The target is a helix-turn-helix type 11 domain-containing protein from Halobacteriales.

Target sequence: MPGRTPSTSTDDVLAIFEDNSDKCEPFTAPQIAKQLQTDIHRNTARNYLQDLESIGELRTKKVGSGRVWWRPCK

Starting antibody Fv, with heavy (HC) and light (LC) chains each numbered sequentially: VH: EVQLVQSGGGLVQPGRSLRLSCTASGFTFSDSDMSWVRQAPGKGLEWVGFIRYENNDYTTEYAASVKGRFTISRDDSKSIAYLQMNSLKTEDTAVYYCTRRGAAFDYWGQGTLVTVSS VL: DVVMTQSPLSLPVTPGEPASISCRSSQSLVTPGGYTLLDWYLQKPGQSPQLLIYLVSRRFSGVPDRFSGSGSGTDFTLKISRVEAEDVGVYYCMQTTYNYPYTFGPGTKVDIK

Structure prediction before any mutation:
């Protein structure tokens, strides 16, 4: 990857949840950053997750000191 | 069908208080963020504030013009959103709408007129 | 505050003709994840506002396909390909970025000539 072009998008994040679309599995921002297998910070992953929640693709909930994200079950 | 039915408006004097209600049906109210939007007579739309649902700790945000005077709250057991308006001013005269936030403001109440006049 | 402007503010139309409304924002409406948080609402005479378009170009359920939205960054357009009598009212663009408050444009009144 020459330069500083990001290789990750919200579509890549959403795909992690769609691979498990029939299970509604929740993830944290660090877990999403790890699964993307790109060099992104968990804060960048959290921004993507927040965007997806704001447009209705994901739900979120505070759990202890952390936050989990999941695709709504059908 | 999604419905938002509003009540609680009227004519009040400056400095007084009024509480508006927005009763929801046809969706899971406790899973939805709610907003208030107002429209002064003959004018455009102005966002007043929102309240998030439980998963975001019921946090609120307000427009600067109402912050400190207005309070948004909710009763999930009754499916009602509230707008408590204190220290009302003549410039608060408007039709007040409650609206649900999905990806956008997809459903709106019928509007409630609040007139603040001596 | 993010300032939203619209042009024109008044748009007389002939039924069957196209119409176009411009909306501009004082700063980018693009989120870190690349979404552009720009919506369009219609308020018909005597009615509550109704959602037409969200995320710049996504048509809300039940909105006719003669309505389309486009744009990027700070410059947005709502088009009506063939205006019908039921399309009269005031059209508002709105931004819902994380820079509170949320703000509307001043509105464009569409009316029959």
């Amino acid at each position: 990857m020459p330069g500083r072009t990001p290789s990750t998008s919200t579509d890549d994040v959403l795909a992690i949840f769609e691979d498990n679309s029939d299970k509604c599995e929740p993830f944290t921002a660090p877990q999403i950053a790890k699964q993307l297998q790109t060099d992104i910070h968990r804060n960048t992953a959290r921004n993507y997750l927040q965007d997806l929640e704001s447009i209705g693709e994901l739900r979120t909930k505070k759990v202890g000191s952390g936050r989990v994200w999941w695709r709504p079950c059908k | 069908e999604v419905q938002l039915v509003q009540s609680g408006g009227g004519l009040v004097q400056p400095g007084r208080s009024l509480r508006l209600s927005c009763t929801a049906s046809g969706f899971t109210f406790s899973d939805s963020d709610m907003s208030w939007v107002r429209q002064a007579p003959g004018k455009g739309l102005e966002w007043v504030g929102f309240i998030r649902y439980e998963n975001n700790d019921y946090t609120t945000e307000y427009a600067a013009s109402v912050k400190g005077r207005f309070t948004i709250s909710r009763d999930d057991s009754k499916s009602i959103a509230y707008l408590q308006m204190n220290s009302l001013k003549t410039e608060d005269t408007a039709v007040y709408y409650c609206t649900r936030r999905g990806a956008a403001f997809d459903y709106w109440g019928q509007g409630t007129l609040v007139t603040v006049s001596s | 505050d993010v300032v939203m402007t619209q042009s024109p503010l008044s748009l007389p139309v002939t039924p069957g003709e196209p119409a176009s409304i411009s909306c501009r924002s004082s700063q980018s409406l693009v989120t870190p994840g690349g979404y552009t948080l720009l919506d369009w609402y219609l308020q018909k005479p005597g009615q509550s506002p109704q959602l037409l378009i969200y995320l710049v170009s996504r048509r809300f359920s039940g909105v006719p396909d003669r309505f389309s939205g486009s744009g990027s960054g700070t410059d947005f357009t709502l088009k009506i390909s063939r205006v019908e009598a039921e399309d009269v009212g005031v059209y508002y663009c709105m931004q819902t970025t994380y820079n509170y408050p949320y703000t509307f444009g001043p509105g464009t009144k569409v009316d029959i000539k």

All structures here are predicted, and the effect of each swap is inferred from those predictions rather than measured.

## Variant 1: HC D57G

HC D57, in CDR-H2, only grazes target K62 and R67. With glycine there, the variant ranks far lower than its parent, the starting design, and is dropped. It has no reliable placement on the target. Such light contacts hardly explain this, though lost charge attraction or a looser loop may contribute.

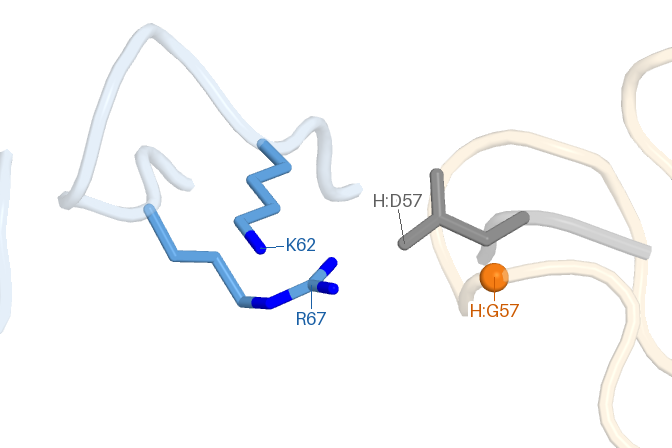
HC D57G near target K62 and R67, with the old side chain in gray, the new in orange and target residues in blue. Dashes in these pictures mark polar contacts in a single prediction; the text goes by what most predictions agree on, which may be fewer bonds.

## Variant 2: LC L55P

Proline replaces LC L55, a CDR-L2 leucine that rests against target I55. The swap ranks far lower, and the pose becomes uncertain. Proline probably both shrinks a hydrophobic contact and strains the backbone.

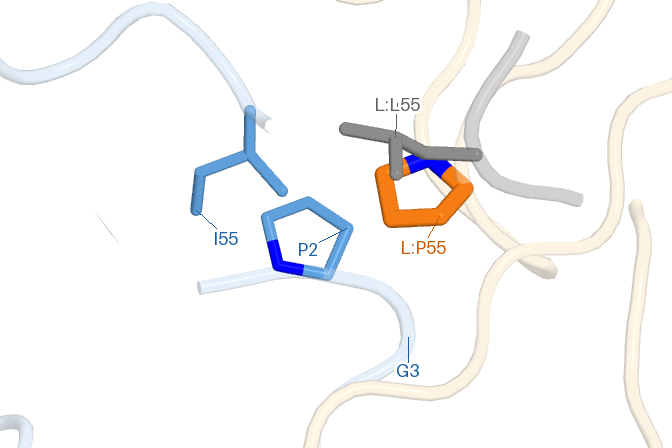
LC L55P with target P2, G3 and I55.

## Variant 3: LC G33E

In CDR-L1, the backbone of LC G33 hydrogen-bonds to target D51. Glutamate here ranks far lower than the parent. No dependable complex emerges, plausibly because the new side chain crowds a close backbone approach and brings like charges together.

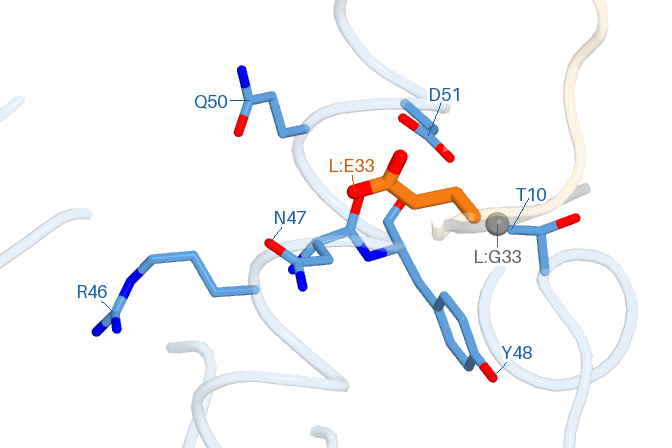
LC G33E laid onto the parent's pose, with target T10, N47, Y48 and D51.

## Variant 4: LC T31L

LC T31 lies against target D51 and hydrogen-bonds to it. Swapping in leucine sends the design far lower in rank, with its docking unresolved. Leucine has no hydroxyl, so it may cover the carboxylate without offering a polar partner.

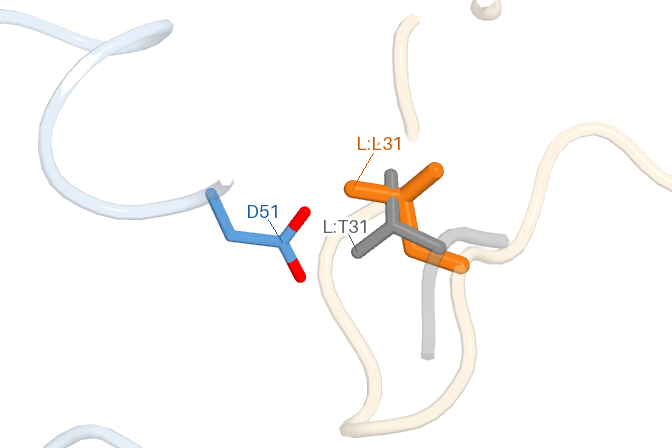
LC T31L laid onto the parent's pose, beside target D51.

## Variant 5: LC Y35E

LC Y35 covers target T10, D51, L52 and I55, and hydrogen-bonds to T10. The glutamate variant ranks far lower and cannot be placed with confidence. An acid seems poorly suited to a partly hydrophobic patch that already holds a negative charge.

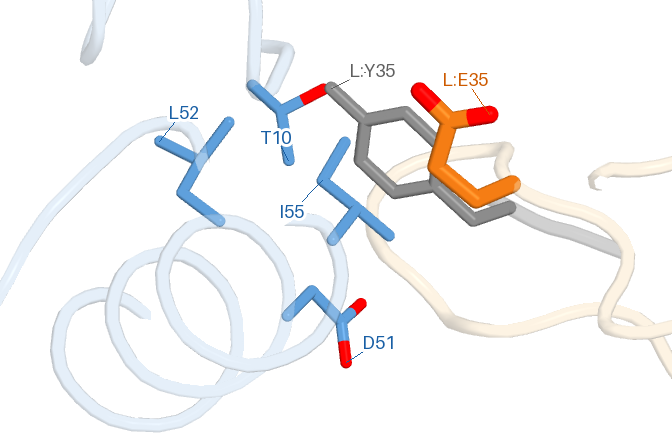
LC Y35E laid onto the parent's pose, with target T10, D51, L52 and I55.

## Variant 6: LC G33I

Isoleucine takes the place of LC G33, whose backbone bonds to target D51. The result ranks far lower and lacks a settled pose. Since isoleucine is uncharged, bulk or lost backbone freedom is a likelier common cause here than repulsion.

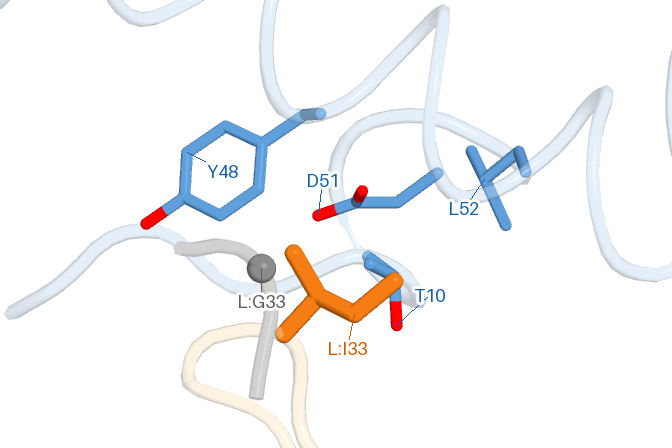
LC G33I among target T10, Y48, D51 and L52.

## Variant 7: HC G102A

This swap adds a methyl group to HC G102, which brushes target S54 from CDR-H3. The variant ranks about level with the parent, which is kept. Alanine meets S54 just as lightly, so the methyl seems to fit without adding anything useful.

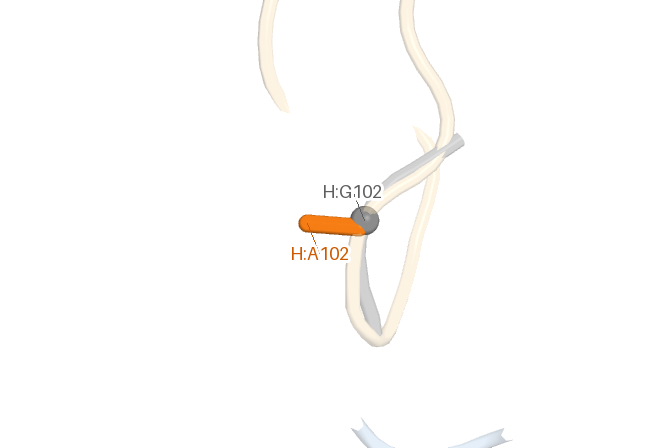
HC G102A, with no target residue near enough to be drawn.

## Variant 8: LC G34D

LC G34 makes only glancing contact with target D51. Aspartate in its place ranks far lower, leaving the arrangement of the complex in doubt. The loop may need glycine's flexibility, or the two acids may repel each other.

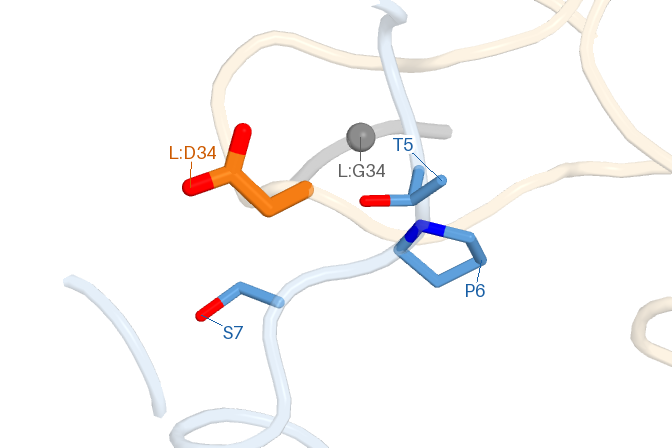
LC G34D with target T5, P6 and S7.

## Variant 9: HC Y53S

HC Y53, in CDR-H2, hydrogen-bonds to target R59. Trimming it to serine leaves the rank about unchanged, and the swap is not carried forward. Serine finds no lasting partner and HC N55 loses its hold on target T60, while HC N56 gains a hydrogen bond to target E53. The gain may offset the losses.

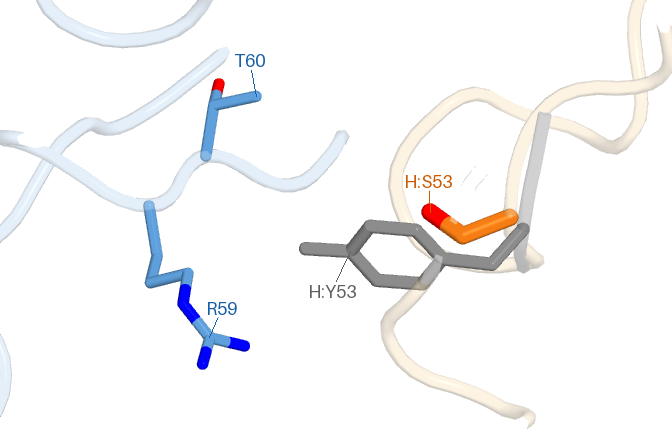
HC Y53S with target R59 and T60.

## Variant 10: HC R52H

HC R52 forms a salt bridge with target E53. With histidine, the design ranks far lower and yields no trustworthy pose. Shorter and mostly neutral, histidine probably cannot balance E53, which also lies near the acidic HC D33.

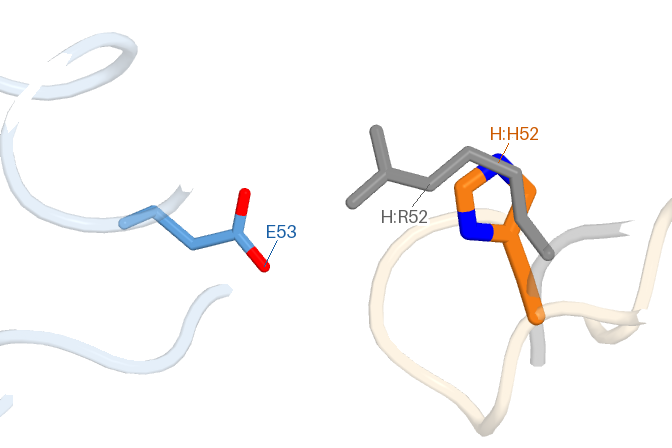
HC R52H and target E53.

## Variant 11: LC G33K

Lysine brings a positive charge to LC G33, the backbone partner of target D51. It ranks far lower, with no clear placement. Even a charge complementary to D51 does not help, which suggests that having a side chain is itself the problem.

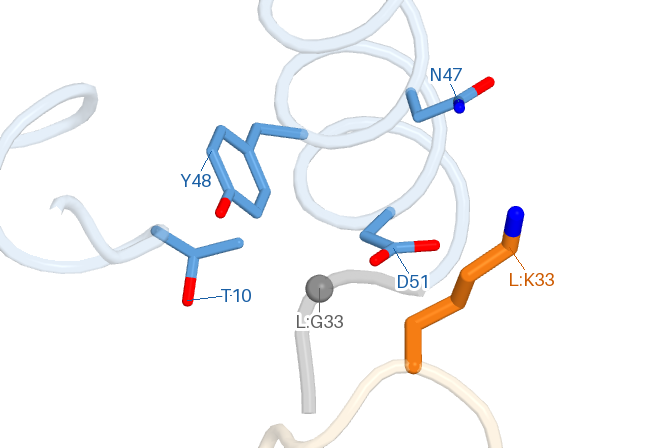
LC G33K among target T10, N47, Y48 and D51.

## Variant 12: LC Y35F

Phenylalanine removes the hydroxyl with which LC Y35 bonds to target T10. The rank holds roughly steady, and the parent stays. The ring still covers target T10, D51, L52 and I55, so nonpolar contact appears to matter more than the hydrogen bond.

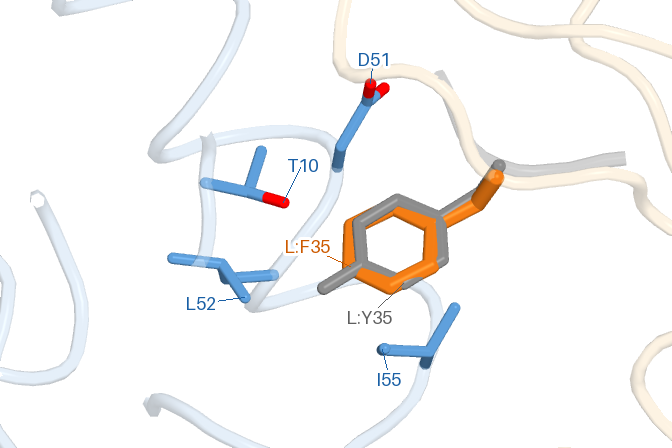
LC Y35F with target T10, D51, L52 and I55.

## Variant 13: LC Y98W

In CDR-L3, LC Y98 leans on target Q50 and S54 and hydrogen-bonds to target D51 and S54. Tryptophan here ranks lower than the parent. Its pose is uncertain, but the larger ring, lacking a hydroxyl, probably cannot reproduce tyrosine's bonds.

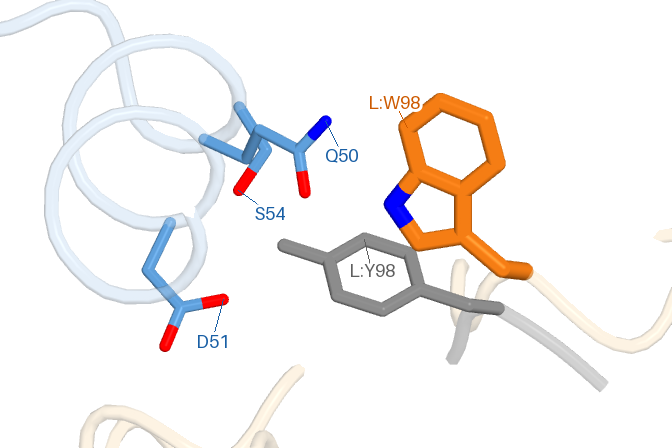
LC Y98W with target Q50, D51 and S54.

## Variant 14: LC Y35L

Leucine replaces the ring of LC Y35, which spans target T10, D51, L52 and I55. This variant ranks higher and becomes the parent.

LC L35 keeps contact with all of these but L52, and its backbone now hydrogen-bonds to target D51. Another backbone bond to D51 shifts from LC G33 to LC G34. Elsewhere, LC Y98 gains a hydrogen bond to the backbone of target Q50 and HC N56 gains one to target E53, while HC N55 loses contacts with target T60 and R67. A smaller hydrophobic side chain may let CDR-L1 settle better around D51 while still covering I55.

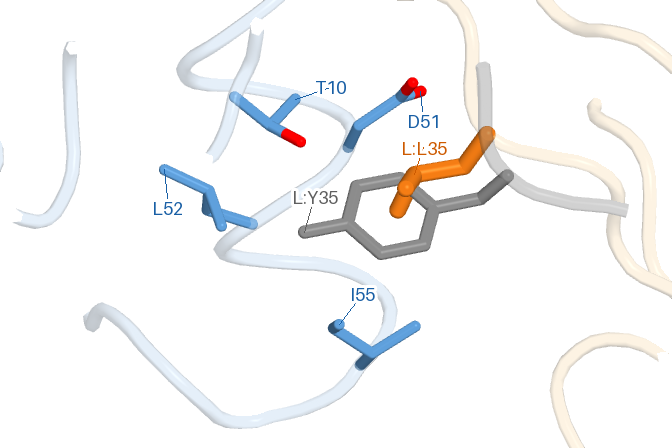
LC Y35L with target T10, D51, L52 and I55.

## Variant 15: LC Y98R

In the new parent, LC Y98 hydrogen-bonds to target Q50, D51 and S54, its ring lying along their helix. The arginine variant ranks far lower and is discarded. Arginine forms a salt bridge with D51 but makes none of tyrosine's other contacts, and the LC G34 and LC L35 backbones let go of D51. One charge pair seems a poor exchange for that network.

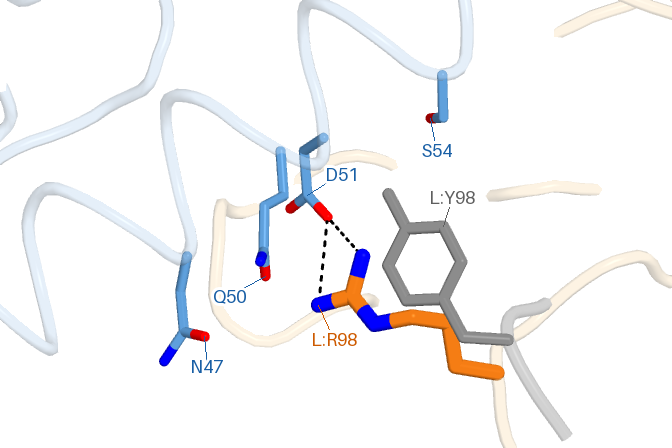
LC Y98R with target N47, Q50, D51 and S54.

## Variant 16: LC L35H

Histidine replaces LC L35, which sits against target T10, D51 and I55. The design ranks far lower and has no well-defined pose, so leucine stays. Like glutamate, histidine is probably too polar for a site that accepts tyrosine, phenylalanine and leucine.

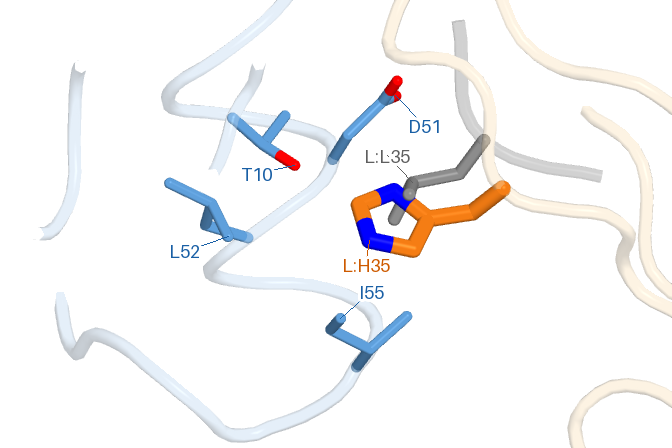
LC L35H with target T10, D51, L52 and I55.

## Variant 17: LC G33Y

LC G33 now only skims target T10, N47, Y48 and D51. Tyrosine here ranks far lower, and the complex cannot be modelled reliably. Glycine thus seems to matter even without its hydrogen bond, probably for its small size or the turn it permits.

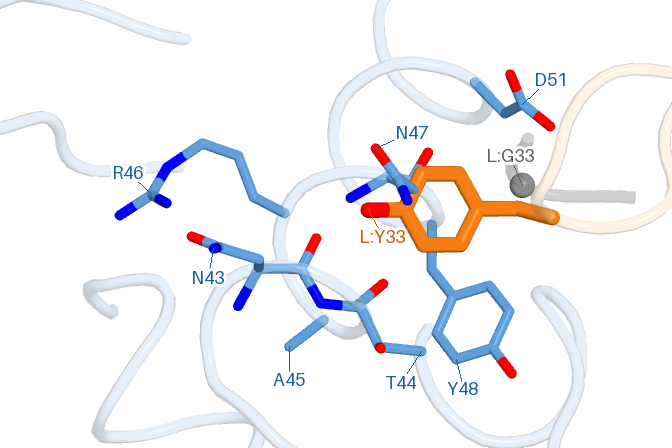
LC G33Y laid onto the parent's pose, with target N43 through Y48 and D51.

## Variant 18: HC N55D

HC N55, in CDR-H2, rests against target K61. Swapped for aspartate, it gives a variant that ranks far higher and is carried forward.

HC D55 keeps the K61 contact, adds one with target W70 and forms a salt bridge with target K74. HC Y53 now lies against target R59 and hydrogen-bonds to target E53, which HC N56 releases. The HC D31 backbone also gains a bond to R59. Aspartate has nearly the shape of asparagine, so the likely cause is its negative charge, which suits the two lysines and may help seat the neighbouring residues.

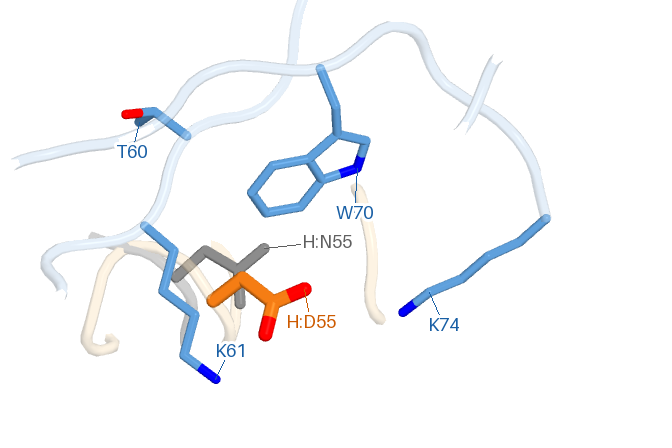
HC N55D with target T60, K61, W70 and K74.

## What the target favors

The best design is LC Y35L + HC N55D, which ranks far higher than the start and has a confidently predicted interface.

Final sequence: VH: EVQLVQSGGGLVQPGRSLRLSCTASGFTFSDSDMSWVRQAPGKGLEWVGFIRYEDNDYTTEYAASVKGRFTISRDDSKSIAYLQMNSLKTEDTAVYYCTRRGAAFDYWGQGTLVTVSS VL: DVVMTQSPLSLPVTPGEPASISCRSSQSLVTPGGLTLLDWYLQKPGQSPQLLIYLVSRRFSGVPDRFSGSGSGTDFTLKISRVEAEDVGVYYCMQTTYNYPYTFGPGTKVDIK

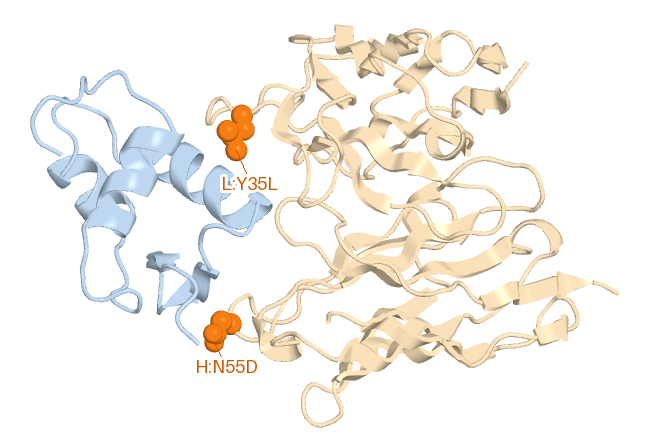
The final complex, with the target pale blue, the binder pale orange and the side chains of LC Y35L + HC N55D as orange spheres.

On the target's helix, the predictions favor surrounding D51 with neutral hydrogen-bond donors: the hydroxyls of LC T31 and LC Y98, and the backbones of LC G34 and LC L35. Target I55 is best met by hydrophobic side chains, with leucine at LC 55 and LC 35. At LC 35, phenylalanine and tyrosine are tolerated.

Near the target's basic strands and K74, the predictions favor acids, with aspartate at HC 55 and HC 57. They also prefer arginine to histidine at HC 52, although its starting salt bridge is not seen in the final model. HC Y53S and HC G102A are tolerated in the starting design, but HC Y53 is more engaged in the final one and may be less dispensable there.

The predictions argue against side chains at LC 33, aspartate at LC 34, glutamate or histidine at LC 35, and proline at LC 55. They also disfavor giving up the hydroxyl-bearing residues at LC 31 and LC 98, even in exchange for a salt bridge from LC 98 to target D51.